The target is small ribosomal subunit protein bS20 from Bdellovibrionota.

Target sequence: MANHKSAKKRAKQSIVRNERNTARKSGVKSAIKKLRTAITEGNKQTAGELLVNAQRLLARLAKTGVIKHNAAARKTSRLADAVNKL

Starting minibinder sequence: HEEEEAEEERLSMLAEIRRAGRRLVRAARRLMRRLGKRRAGPYVRKARRFRRKARRASTSKEARVLIVEAVELAEEIDDA

A model of the two together, with the target as the first chain:
């Protein structure tokens, strides 16, 4: 089973997976930063639109195992509560 | 009529951030019991600072800034 070609393929796939996970985390961080800015500015409509996008991206992180489902749910709930206060 | 709604929204936001301040201090103290003073001390200090700011806040803008800060600090405590 574990031959030279299999080991090289697994190592390469691990590198690609790590790079993909890093990009996904960076995209979520950027989306949440934009959402925080909209909340601070009091722009309820923009914050609502950005919340939907942030929720979608957090759900993808949880689906792919990058973060736990409970963590994604807590983050989403906190952000939604903040938007609803506007 | 609009002035009454704006004032109620302002007061509601101020009440919420004050509740958030109390929750954050409790959460940071729970973190300190788990991780000790060295690891959790900065979070307790941040939570207490947040609570002081929440008690002093009076405008809608101040409240919106603190709403975001509360979310950020809660996430920091969760991730600690």

All structures and binding effects described here were predicted by computation rather than measured in a laboratory.

## Variant 1: E75S

Glu75, on the binder's third helix, formed salt bridges with the target's Arg36 and Lys75 and rested against that lysine. Computationally, the binder carrying E75S bound less well than the starting design, which remained the running best. The variant could not be placed reliably on the target. Serine is short and neutral, so it probably gave up the attraction to this basic patch.

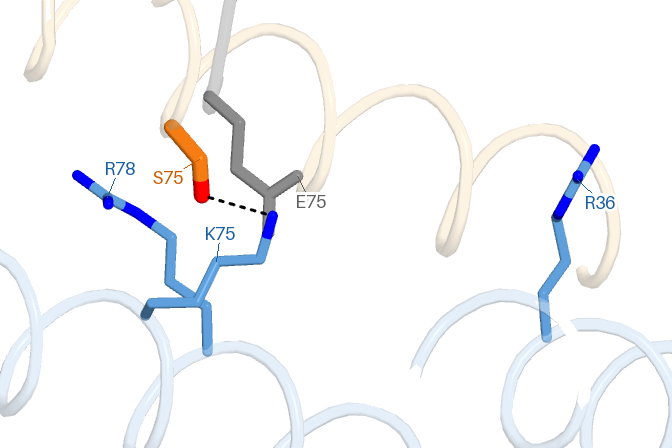
E75S, with the old side chain in gray, the new one in orange, and target Arg36, Lys75 and Arg78 in blue. These views use one predicted model apiece and draw its polar contacts as dashes; the text goes by what most predictions agree on, which may be fewer bonds.

## Variant 2: D78E

D78E lengthened the binder's Asp78, which paired with target Arg74 and Arg78 one turn further along the helix. The predicted consequence was greatly weakened binding. No dependable pose emerged, but because the charge was kept, the result suggests that the carboxylate's exact reach mattered.

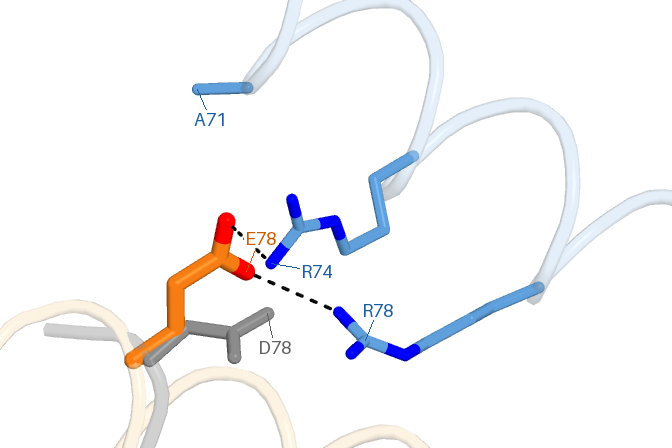
D78E beside target Ala71, Arg74 and Arg78.

## Variant 3: R64L

Arg64, earlier in the binder's third helix, hydrogen-bonded to the backbone of target Thr40 and lay against Thr40, Gly42 and Leu86. In the predictions, R64L fell far short of the running best. Its placement was uncertain. Leucine's side chain cannot donate a hydrogen bond, which may explain the loss.

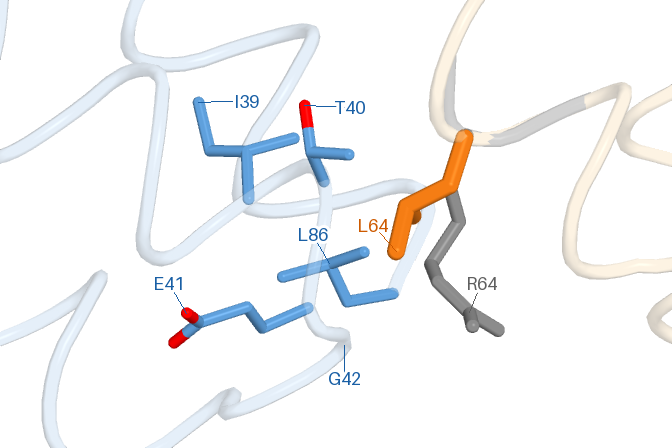
R64L laid onto the earlier design's pose, near target Thr40, Gly42 and Leu86.

## Variant 4: R64M

R64M replaced the same arginine, at target Thr40, with a long, unbranched side chain. This binder was computed to bind much less favorably than the running best, and its position was unresolved. Methionine resembles arginine's flexible stem but lacks its charged tip, so nonpolar contact alone seemed insufficient.

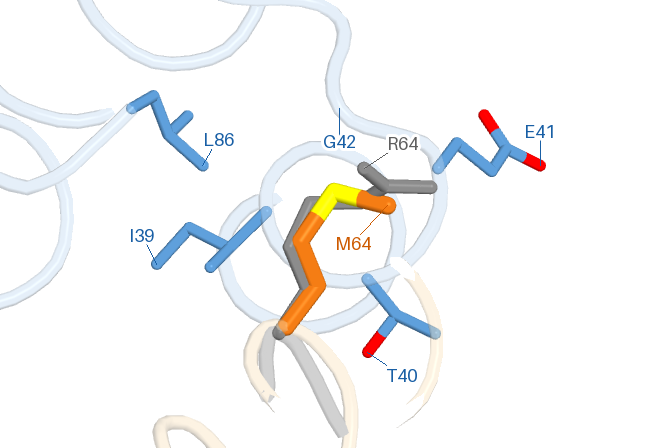
R64M superimposed on the earlier design's pose, with target Ile39 through Gly42 and Leu86.

## Variant 5: R64Q

R64Q put a polar amide in place of the arginine that reached the target's Thr40 backbone. Modelled binding was again sharply weakened, with no trustworthy pose. Glutamine can donate hydrogen bonds, so polarity was evidently not enough without arginine's length or charge.

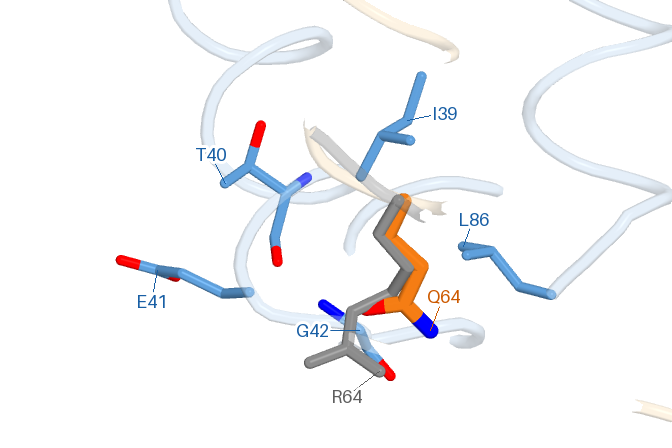
R64Q overlaid on the earlier design's pose, beside target Thr40, Gly42 and Leu86.

## Variant 6: A74Q

A74Q enlarged the binder's Ala74, a third-helix residue that sat against target Arg78. The variant was predicted to underperform the running best. Its contacts could not be assigned reliably, but glutamine may have crowded an arginine that also paired with the binder's Asp78.

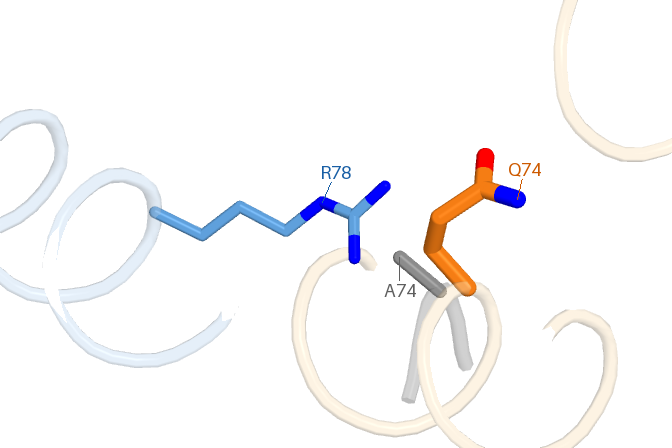
A74Q next to target Arg78.

## Variant 7: A20S

A20S added a hydroxyl to Ala20, which lay on the binder's first helix without any persistent target contact. Computationally, this variant bound far more favorably and became the running best.

Ser20 made no lasting contact with the target either. Elsewhere, binder Arg64 gained packing against target Ile39, and binder Glu75 lost its salt bridge to target Arg36. These shifts did not explain so large a gain, though an indirect effect on how the binder's helices sat together is possible.

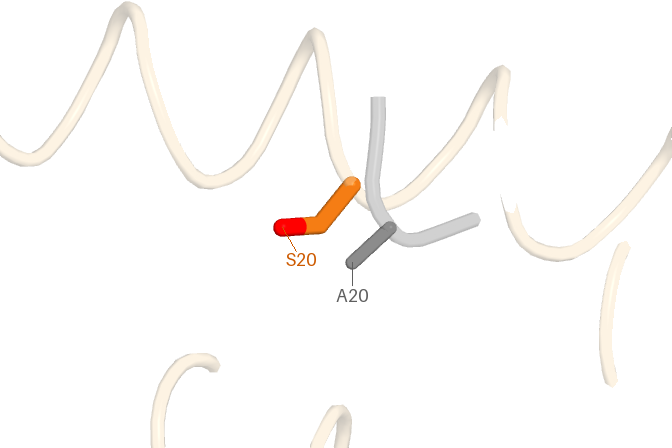
A20S, with no target residue close enough to be drawn.

## Variant 8: E16V

In the running best, now carrying A20S, the first helix's Glu16 lay against target Lys85 and formed a salt bridge with it. The expected consequence of E16V was much weaker binding. Val16 still touched Lys85 but could not pair with its charge, which points to the salt bridge as the valuable part.

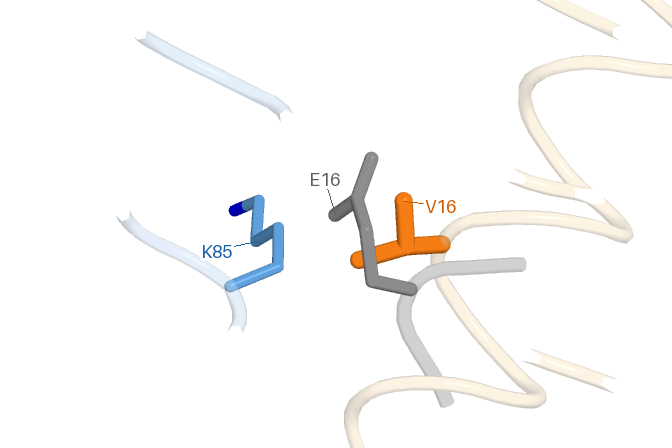
E16V beside target Lys85.

## Variant 9: E75D

E75D shortened the binder's Glu75, which at this stage touched and paired with target Lys75. The variant outperformed the running best in the predictions, and E75D was carried forward with A20S.

Asp75 formed a salt bridge with target Arg78 instead, while binder Asp79 took up target Lys75. Set beside E75S, this suggests that a shorter side chain suited the position provided it stayed acidic, perhaps because the charges then paired more comfortably.

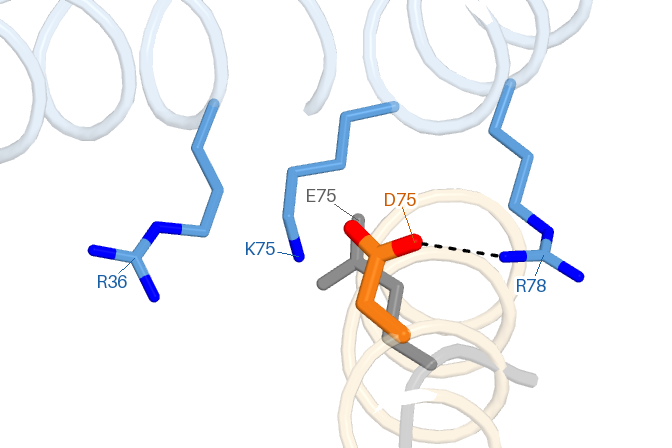
E75D among target Arg36, Lys75 and Arg78.

## Variant 10: R64H

R64H replaced the binder's Arg64, which now touched target Ile39, Thr40, Glu41, Gly42 and Leu86 and still hydrogen-bonded to the Thr40 backbone. The modelled binding compared very unfavorably with the running best. His64 stayed against Thr40, Gly42 and Leu86 but lost the rest, including the hydrogen bond, probably because its ring could not reach as far.

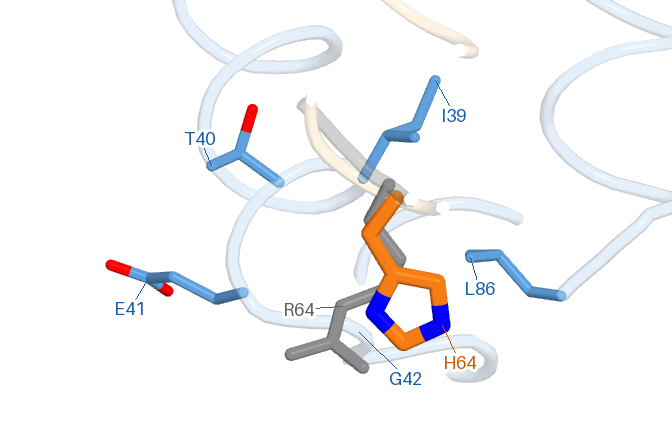
R64H with target Ile39 through Gly42 and Leu86.

## Variant 11: R64M

R64M again removed the arginine bonded to target Thr40, this time alongside A20S and E75D. The predicted result was a steep loss of binding, and no reliable arrangement was found. The changes elsewhere apparently had not relieved the need for arginine's tip.

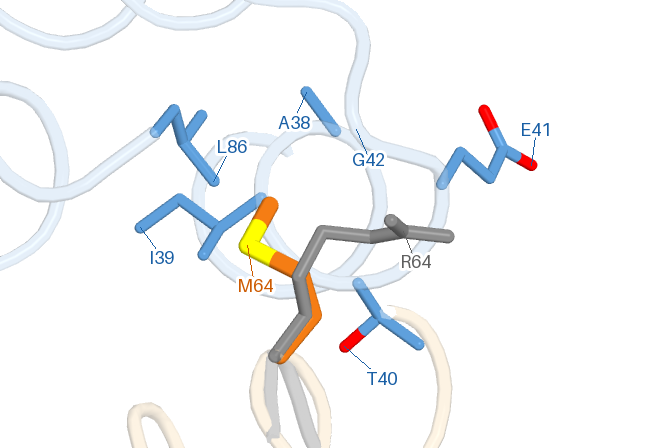
R64M laid onto the earlier design's pose, near target Ala38 through Gly42 and Leu86.

## Variant 12: V71Q

V71Q changed Val71, which rested on target Arg78 from the middle of the binder's third helix. In the calculations, the variant ranked far below the running best. Its pose was uncertain. Arginine's stem offers a nonpolar surface, and compact valine probably suited it better than a longer, polar side chain.

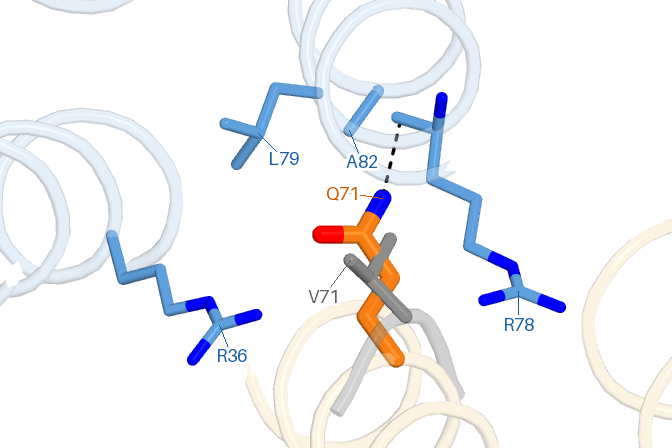
V71Q amid target Arg36, Arg78, Leu79 and Ala82.

## Variant 13: I67W

The binder's Ile67, also on the third helix, nestled against target Ala82 and Lys85. Computationally, the binder carrying I67W bound far less favorably than the running best. Trp67 kept the same partners, and binder Asp75 even gained a salt bridge to target Lys75. The contacts therefore did not explain the loss, although the bulky ring may have fitted poorly between the helices.

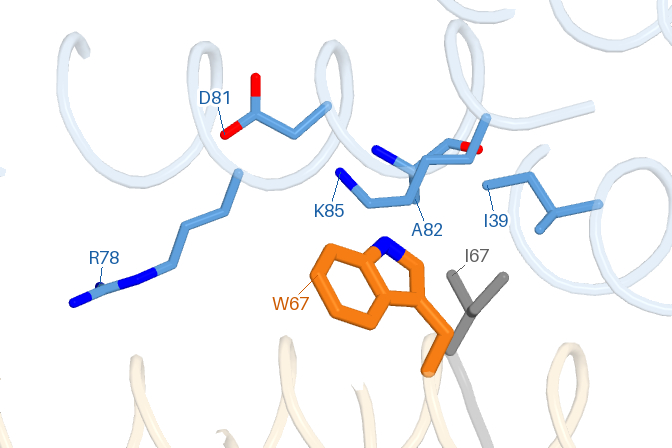
I67W with target Ile39, Arg78, Asp81, Ala82 and Lys85.

## Variant 14: V68F

V68F enlarged the binder's neighboring Val68, which contacted target Arg36 and Ile39. The computed consequence was greatly weakened binding.

Phe68 kept those contacts and reached target Ile32, while binder Val65 met target Thr40. The target's Lys75 also switched its salt bridge from binder Asp79 to Asp75. The ring may have nudged the helix out of its preferred seat, a reminder that touching more of the target need not mean fitting it better.

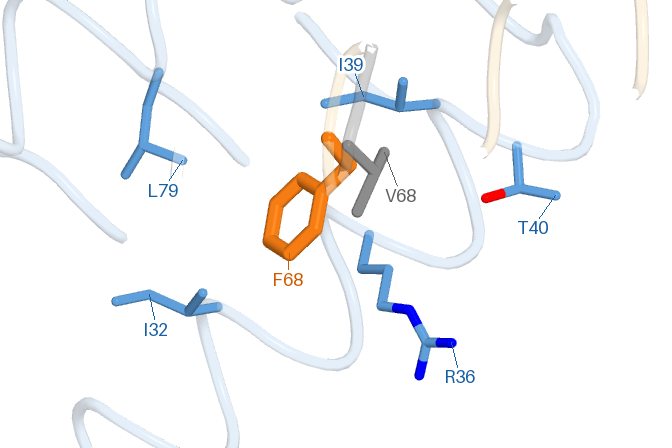
V68F near target Ile32, Arg36, Ile39, Thr40 and Leu79.

## Variant 15: E9K

E9K reversed the charge of Glu9, a residue on the binder's first helix with no consistent target contact. The variant was predicted to outperform the running best, and the change was kept.

Lys9 lay against target Leu86 and hydrogen-bonded to its backbone. It also came near the like charge of target Lys44, but the new contacts presumably outweighed that repulsion.

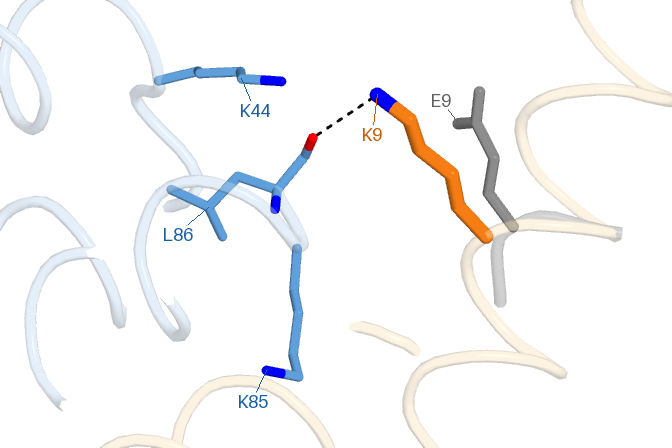
E9K beside target Lys44, Lys85 and Leu86.

## Variant 16: I17V

I17V trimmed the binder's Ile17, another first-helix residue without a stable target contact. In the model, this binder bound comparably to the running best, and the change was not carried forward. Val17 did not engage the target either, so the missing methyl group probably mattered little.

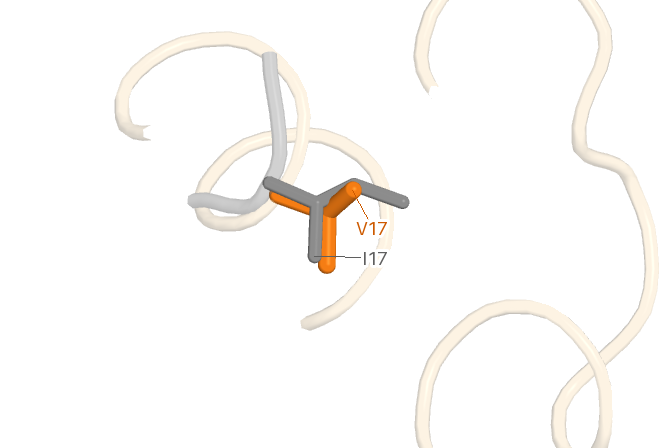
I17V, with no target residue near enough to appear.

## What the predictions favor

The best design overall carried E9K, A20S and E75D and was predicted to bind far better than the start, with a confidently modelled interface.

Final sequence: HEEEEAEEKRLSMLAEIRRSGRRLVRAARRLMRRLGKRRAGPYVRKARRFRRKARRASTSKEARVLIVEAVELADEIDDA

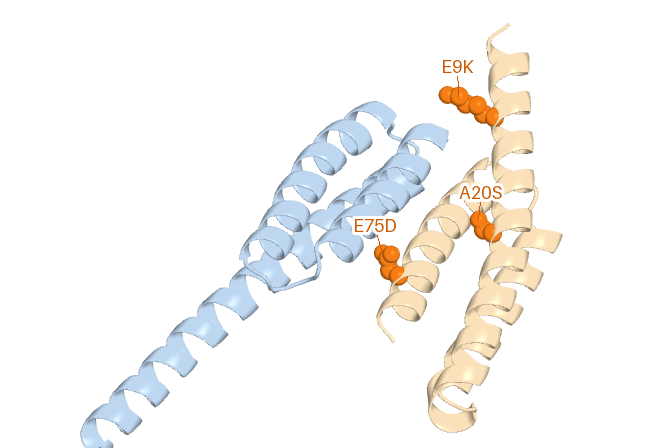
The whole final complex, with the target in pale blue, the binder in pale orange and the side chains that differ from the start as orange spheres.

The predictions favor an interface carried by the binder's third helix, with Arg64 reaching the backbone of target Thr40. Next come the binder's modestly sized nonpolar Ile67, Val68, Val71 and Ala74, which together cover target Arg36, Ile39, Arg78, Leu79, Ala82 and Lys85. Binder acids then meet the target's basic residues: Glu72 pairs with Arg36, Asp75 with Arg78, Asp78 with Arg74 and Arg78, and Asp79 with Lys75. Aspartate is preferred to glutamate at binder positions 75 and 78, while 72 and 79 were never varied.

On the binder's first helix, the predictions favor Lys9 against target Leu86, Glu16 beside target Lys85, and Ser20, whose benefit remains unexplained. They disfavor replacing the binder's Arg64, removing the negative charge at 16 or 75, placing large aromatic rings at 67 or 68, and introducing glutamine at 71 or 74.